# Nanobody substitutions against a MORN repeat-containing protein

The target, a MORN repeat-containing protein from Actinomycetes: MRTRARVGIVAAMATVLVGATSTAAYADYYTSGCRNAYNDSGGLDCWVMFWKDGIALGGGEFHAYGEHLFAYDSWADGRGVYVGATWWEGSYKHSNGFKLTSGANTSRTLDLGNIPEGTSVTFTSCQTDDGALLNCRTQTARA

The starting nanobody, numbered sequentially along its chain: DVQLQASGGGSVQAGGSLRLSCVASQNIDSFWYIGWYRQVPGSQRERVALIGRIPIDYAGSVEGRFTISRDNAKNSIYLQMNNLKPEDSAVYYCRANGRGGYWGQGTQVTVSS

Here is the predicted structure of the unmutated complex.
């Protein structure tokens, strides 16, 4: 199976904000992409990975199979990861997400419930710092 | 307690191919991601390719030439390296991240002109 991981260079260029200096324990850049879901025909999985010194220390994922969000965080500096999803069912907007701020080496899964097959899902993942969302990347996934 | 065993390195001429393997002591899905780094003497290890359940990430210098893949039944990942160039010569290390970061021993890849 061929995958088309797209390096999110543009937002990584925006993370030149990263030029935030000695106070920035933030990611140097991020990578992100979407690919056809492995176990869900028609679904589109998406991810963001946040990199520091060549290691992805945090990330967020939308999984079409089982319609859930996943986040992980290895940072020891108290920062976290946000994941969120928004989608429409007819005229009704649905939104759910969470901030993972439990400290280093943690992860969390949030079940989004049943989303109709083929529904476009706006997936956003960010780093967090004291509640603030930073270095956000938004992508269109599909349930 | 996580063990990663890399193999498949060797010597090839430029334009050639090699396939690296890394066997983990536990299921690949137990990690957030796993993949390959490489190091030339005197330099820091650099990312080559990583794979998780969802993400697949390549360094720009290898994209289009290298392909990472996984086989959960064998607790293994692979790196197919095509169209090798002399600058790909390095020790290649397997690394897994989950509730900790773990390095395997390296395997040498040497590409001659």
């Amino acid at each position: 199976m061929r995958t088309r991981a797209r390096v999110g260079i543009v937002a990584a260029m925006a993370t030149v904000l990263v030029g935030a200096t000695s106070t920035a324990a933030y990611a140097d850049y991020y990578t992100s992409g979407c690919r056809n879901a492995y176990n869900d025909s028609g679904g589109l999985d998406c991810w963001v990975m946040f990199w520091k010194d060549g290691i992805a220390l945090g990330g967020g994922e939308f999984h079409a199979y089982g319609e859930h969000l996943f986040a992980y965080d290895s940072w020891a500096d108290g920062r976290g990861v946000y994941v969120g999803a928004t989608w429409w069912e007819g005229s009704y907007k649905h939104s759910n997400g969470f901030k993972l701020t439990s400290g280093a080496n943690t992860s969390r899964t949030l079940d989004l419930g049943n989303i109709p097959e083929g529904t476009s899902v706006t997936f956003t993942s960010c780093q967090t710092d004291d509640g603030a969302l930073l270095n956000c990347r938004t992508q269109t996934a599909r349930a | 307690d996580v063990q990663l065993q890399a193999s498949g390195g060797g010597s090839v001429q430029a334009g050639g191919s090699l396939r690296l393997s890394c066997v983990a002591s536990q299921n690949i899905d137990s990690f957030w991601y796993i993949g390959w780094y490489r190091q030339v003497p005197g330099s820091q290890r650099e990312r080559v390719a990583l794979i998780g359940r969802i993400p697949i990430d390549y360094a720009g210098s290898v994209e289009g030439r290298f392909t990472i893949s996984r086989d959960n039944a064998k607790n293994s990942i692979y790196l197919q390296m095509n169209n090798l160039k002399p600058e790909d010569s390095a020790v290649y290390y397997c690394r897994a991240n989950g509730r900790g970061g773990y390095w395997g021993q390296g395997t040498q890849v040497t590409v001659s002109s």

All structures and binding outcomes here are computed predictions, not measurements.

## Candidate 1: W32F+P55R

How does W32F+P55R alter the binder's interaction with the target?

Prediction: The interaction is greatly diminished.

In the starting design, the first running best, W32 in binder loop CDR1 rests against target F70, Y72, D73, S74, N105, T106 and S107. P55 in CDR2 meets target W47 and M49. The candidate has no reliable placement. Phenylalanine may cover too little surface, or arginine may bring charge to a nonpolar patch.

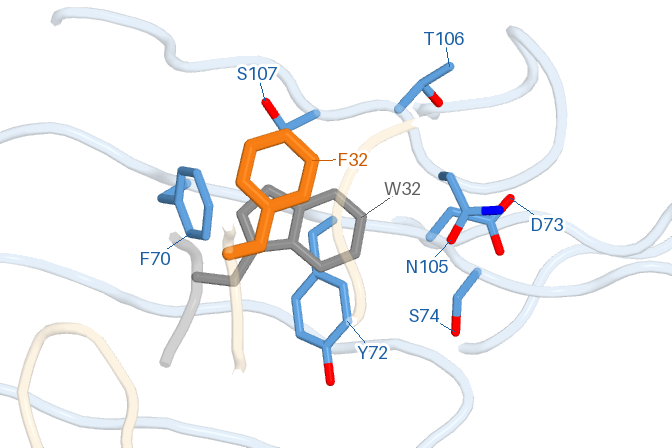
W32F near target F70, Y72 and S107, with the old side chain gray, the new one orange and target residues blue. Here and below, any dashes link polar atoms that lie close in one sampled model; a bond that most other predictions lack is treated as absent in the text.

## Candidate 2: L50E+I56R

Is L50E+I56R positive, negative or null for affinity?

Prediction: Strongly negative, most likely.

Both substitutions put charges at hydrophobic CDR2 contacts. Binder L50 lies against target W51, and binder I56 against target T3 and R35. Glutamate may be costly to bury beside a tryptophan, and arginine could repel R35, but the candidate's position is too uncertain to tell.

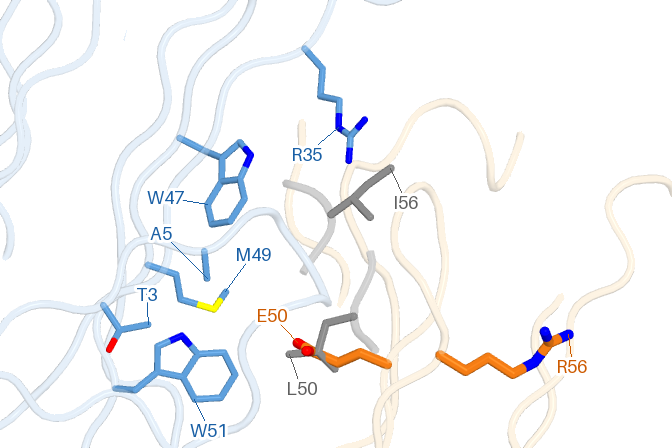
L50E+I56R near target T3, R35 and W51.

## Candidate 3: W32H+D57N

What's the likely effect of W32H+D57N?

Prediction: Likely a large loss in binding.

Histidine is smaller and more polar than binder W32. In CDR2, binder D57 hydrogen-bonds to target T31 and touches target W51; asparagine keeps its shape but removes its charge. No dependable complex emerges, and either substitution could be responsible.

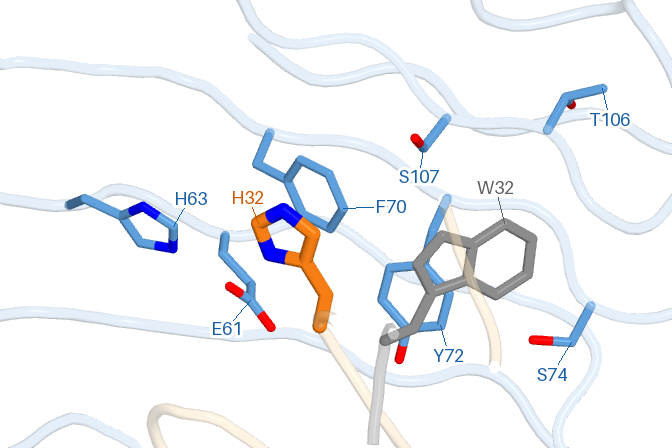
W32H near target F70, Y72 and S107.

## Candidate 4: W32Y+R99N

Should W32Y+R99N bind worse than the running best?

Prediction: Yes, far worse.

Binder Y32 keeps much of the tryptophan's footprint and hydrogen-bonds to the backbone of target T106, but loses target D73 and S74. In CDR3, binder R99 only grazes target N105 and S107, whereas N99 makes a backbone hydrogen bond to N105. These new bonds apparently cannot make up for the smaller ring, the lost arginine, or both.

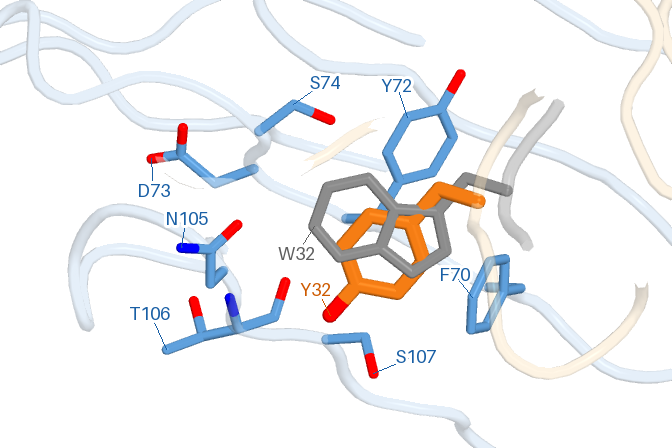
W32Y near target Y72, D73, S74 and T106.

## Candidate 5: I54M+D57V

How does I54M+D57V alter the interaction?

Prediction: It is sharply diminished.

Binder I54 in CDR2 nestles among target strand residues D45, W47, E61 and H63, while its backbone bonds to target R35. Methionine is longer and more flexible, and valine at binder 57 cannot make the side-chain hydrogen bond to target T31. Either may explain why the candidate finds no convincing fit.

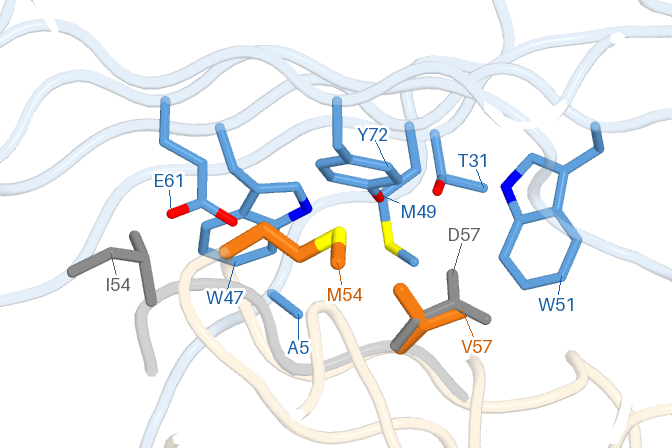
I54M+D57V laid onto the earlier design's pose, near target T31, W47, W51 and E61.

## Candidate 6: I56V+G98H

Is I56V+G98H positive, negative or null for affinity?

Prediction: Null, most likely.

The shorter binder V56 keeps target R35 and lets go of target T3. Binder G98 in CDR3 only brushes target N105, and H98 makes no lasting contact. Binder W32 also loses target D73, and binder R47 no longer rests on target Y29. These contacts appear dispensable, and the running best stays.

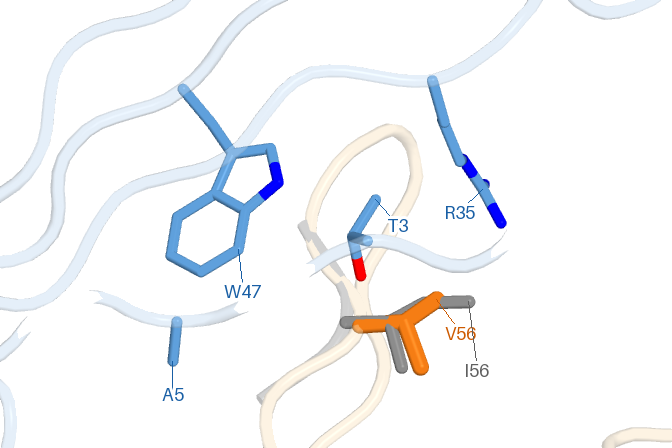
I56V near target T3 and R35.

## Candidate 7: I54L+R99N

What's the likely effect of I54L+R99N?

Prediction: Likely a steep loss in binding.

Binder L54 still meets target D45, W47 and E61, but loses H63 and the backbone bond to R35. Binder N99 merely skims target N105. Binder Y33 and Y37 also lose their bonds to the target backbone at A56 and G54. Leucine branches farther from the backbone than isoleucine and may sit poorly here, though R99N, shared with candidate 4, could also be the cause.

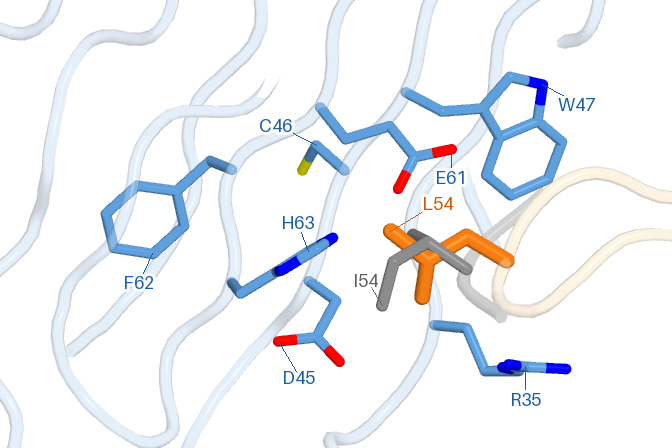
I54L near target R35, D45, W47, E61 and H63.

## Candidate 8: W32F+R53T

Should W32F+R53T bind worse than the running best?

Prediction: Yes, much worse.

Binder R53 in CDR2 bonds to target R35 through its backbone, which threonine could in principle also do. Yet the candidate cannot be placed reliably. W32F now fares badly with different partners, which points toward the smaller ring without isolating it.

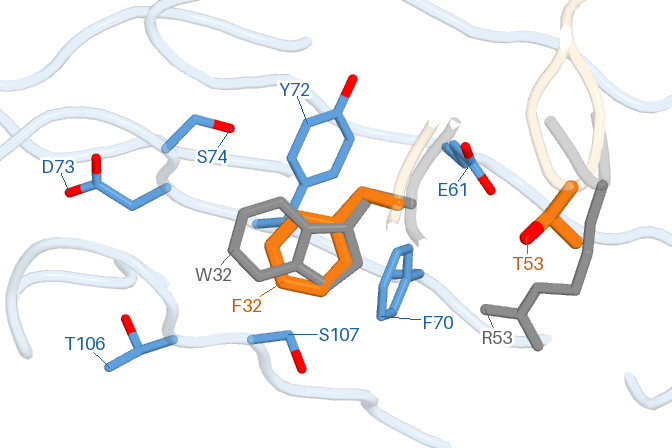
W32F+R53T near target E61, F70, Y72 and S107.

## Candidate 9: I56V+D57S

How does I56V+D57S alter the interaction?

Prediction: It is greatly diminished.

Binder S57 loses the hydrogen bond to target T31 and hardly reaches target W51, while binder V56 only grazes target A5, R35 and W47. Because I56V is tolerated in candidate 6, D57S is the likelier cause. Serine may be too short to anchor this end of CDR2.

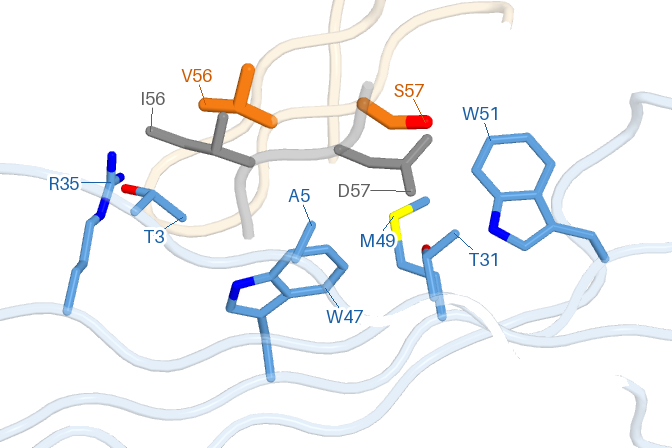
I56V+D57S near target T31, R35, W47 and W51.

## Candidate 10: I54V+P55V

Is I54V+P55V positive, negative or null for affinity?

Prediction: Positive, most likely.

Binder V54 keeps all of isoleucine's contacts, and binder V55 still meets target W47 and M49. Binder L50 gains target M49 and binder D57 gains target W47, although binder Y33 and Y37 lose their bonds to the target backbone. Valine favors an extended chain and, unlike proline, has a backbone NH, so the pair may settle CDR2 better against the target's strands. Both substitutions carry forward in the new running best.

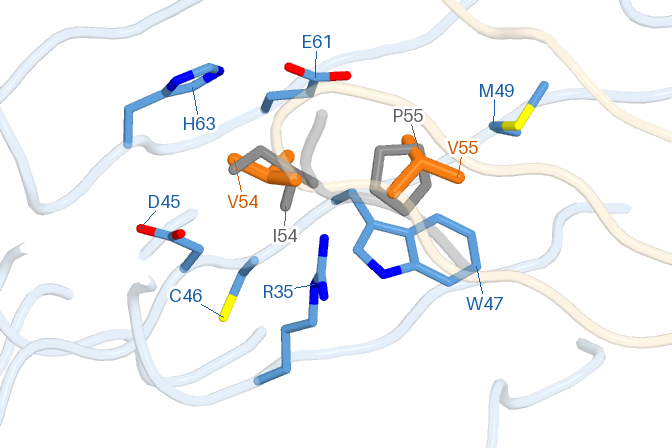
I54V+P55V near target R35, W47, M49 and H63.

## Candidate 11: Y33L+G100F

What's the likely effect of Y33L+G100F?

Prediction: Likely a large loss in binding.

Binder Y33 in CDR1 spans target M49, A56 and Y72, but leucine reaches only M49. In CDR3, binder G100 brushes target N105, whereas F100 leans on target A76. The binder shifts, and its L50 loses target M49. The missing tyrosine ring or the added CDR3 bulk could drive that movement.

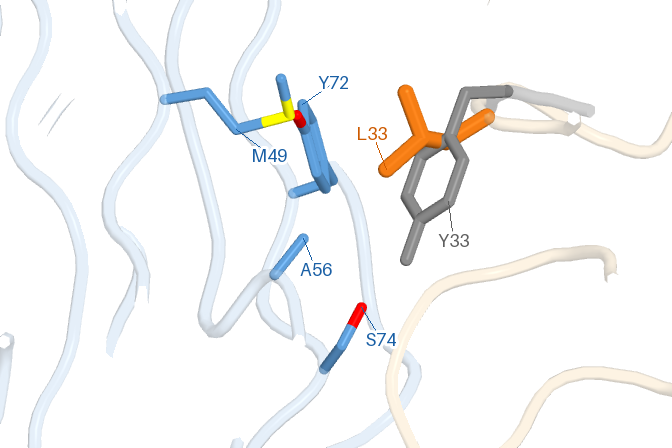
Y33L near target M49, A56 and Y72.

## Candidate 12: W32T+G52Q

Should W32T+G52Q bind worse than the running best?

Prediction: Yes, by a wide margin.

Threonine removes the aromatic surface that binder W32 lays against target F70 and Y72. Binder G52 in CDR2 sits at the edge of contact with target R35, where glutamine might crowd the backbone. No trustworthy arrangement emerges to separate these explanations.

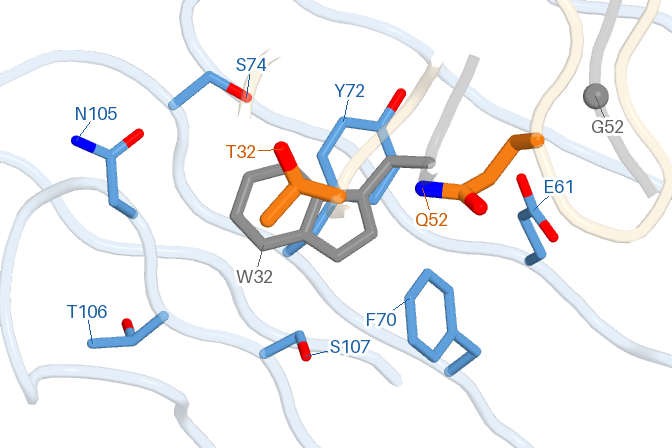
W32T+G52Q near target E61, F70, Y72 and T106.

## Candidate 13: V54R+N97Y

How does V54R+N97Y alter the interaction?

Prediction: It is severely diminished.

Binder R54 forms a salt bridge with target D45 but gives up target W47 and the backbone bond to R35. In CDR3, binder N97 scarcely reaches target S74, while Y97 rests against it and hydrogen-bonds to its backbone and to target N105. The lost fit at binder 54 plausibly outweighs these polar gains.

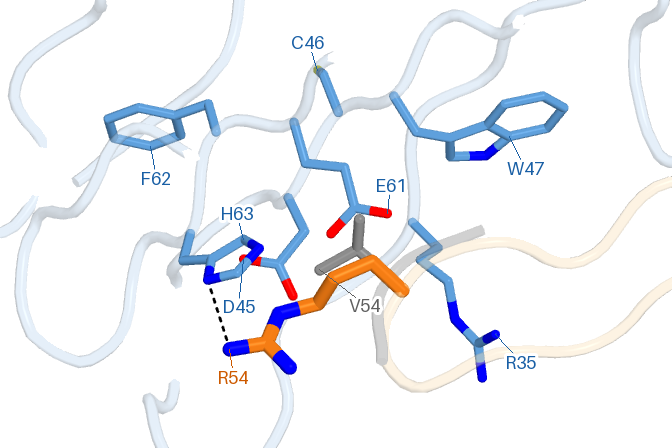
V54R near target R35, D45, W47 and E61.

## Candidate 14: W32L+V55W

Is W32L+V55W positive, negative or null for affinity?

Prediction: Heavily negative, most likely.

Both positions stay hydrophobic, but their shapes change. Leucine lacks the broad, flat face of binder W32, and tryptophan may overfill the space binder V55 occupies beside target W47 and M49. The modelled complex is too uncertain to show which matters.

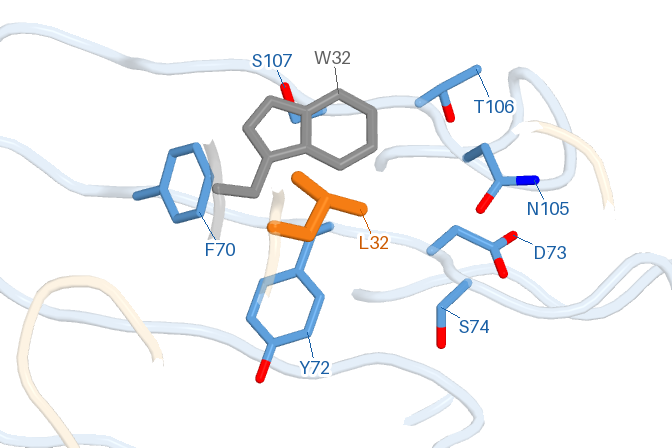
W32L near target F70, Y72 and S107.

## Candidate 15: V54F+I56T

What's the likely effect of V54F+I56T?

Prediction: Likely a major loss in binding.

Phenylalanine may be too bulky for binder V54's place between target W47 and H63. Threonine makes binder I56's contact with target R35 more polar. The candidate has no well-defined position, so these remain possibilities.

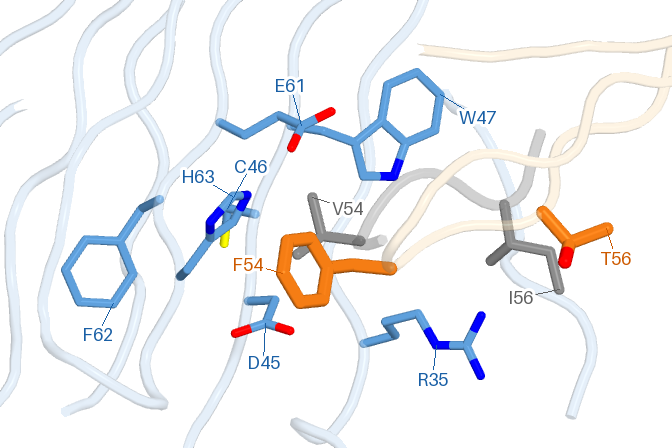
V54F+I56T near target R35, W47 and H63.

## Candidate 16: Y58S+N97R

Should Y58S+N97R bind worse than the running best?

Prediction: No, it should bind better.

Binder Y58 in CDR2 only brushes target R2, and serine makes no steady contact. The long binder R97 lies along target loop residue S74, hydrogen-bonding to its backbone and to target N105. Binder V54 also gains target C46, while binder Y33 loses target A56. Arginine's reach is the likelier explanation, though Y58S may contribute. Both carry forward in the new running best.

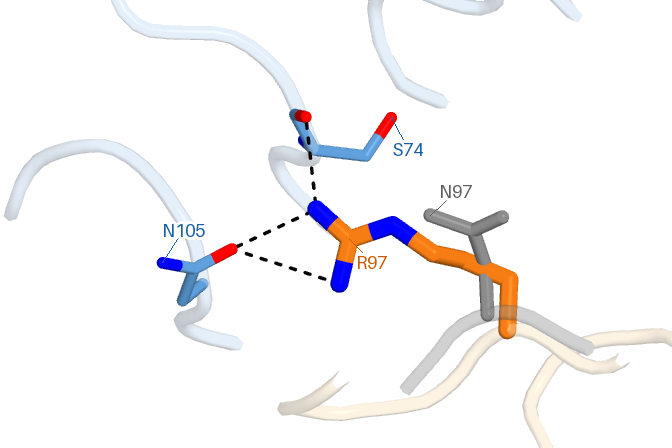
N97R near target S74 and N105.

## Candidate 17: V55F+R97N

How does V55F+R97N alter the interaction?

Prediction: It is greatly diminished.

Returning to asparagine at binder 97 removes the bonds to target S74 and N105. Binder F55 still meets target W47 and M49, but binder positions 52 and 55 lose their backbone bonds to target R35, and binder I56 loses it too. The ring may push CDR2 away, adding to the loss in CDR3.

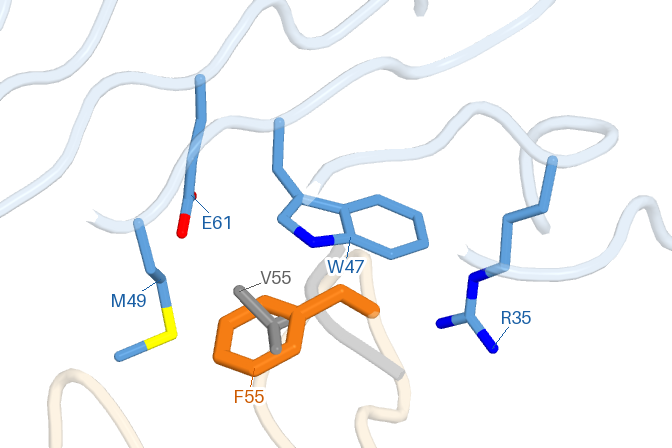
V55F near target R35, W47 and M49.

## What this target wants from a binder

The overall best is candidate 16, carrying I54V+P55V+Y58S+N97R. It has a confidently modelled interface and is predicted to bind far better than the start.

Its sequence: DVQLQASGGGSVQAGGSLRLSCVASQNIDSFWYIGWYRQVPGSQRERVALIGRVVIDSAGSVEGRFTISRDNAKNSIYLQMNNLKPEDSAVYYCRARGRGGYWGQGTQVTVSS

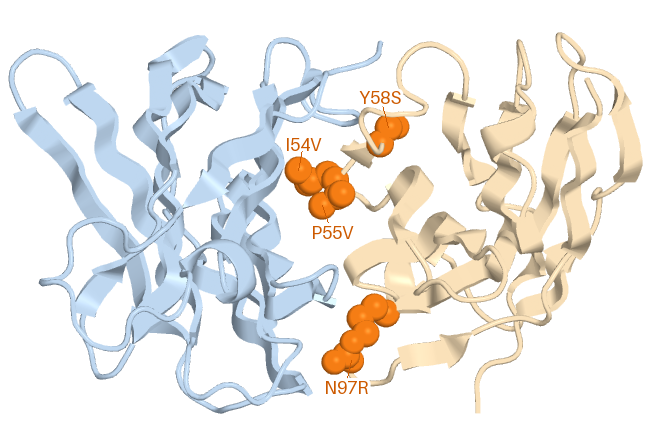
The final complex, with the target pale blue, the binder pale orange and side chains that differ from the start as orange spheres.

Because substitutions come in pairs, lessons about single positions are inferences. In CDR1, the predictions favor tryptophan at binder 32, spread over target F70, Y72 and N105 to S107, and tyrosine at binder 33 against target M49 and Y72.

In CDR2, they favor a backbone that bonds to target R35 from binder 52 to 55, with compact valines at 54 and 55 beside target W47. They also favor leucine at binder 50 against target M49 and W51, isoleucine or valine at 56, and aspartate at 57 for target T31. In CDR3, they favor a long hydrogen-bond donor such as arginine at binder 97, reaching target S74 and N105.

The predictions argue against shrinking binder W32, replacing D57, or putting long, bulky or charged side chains at 54 and 55. Even a new salt bridge appears to be a poor trade when it costs CDR2 its close fit.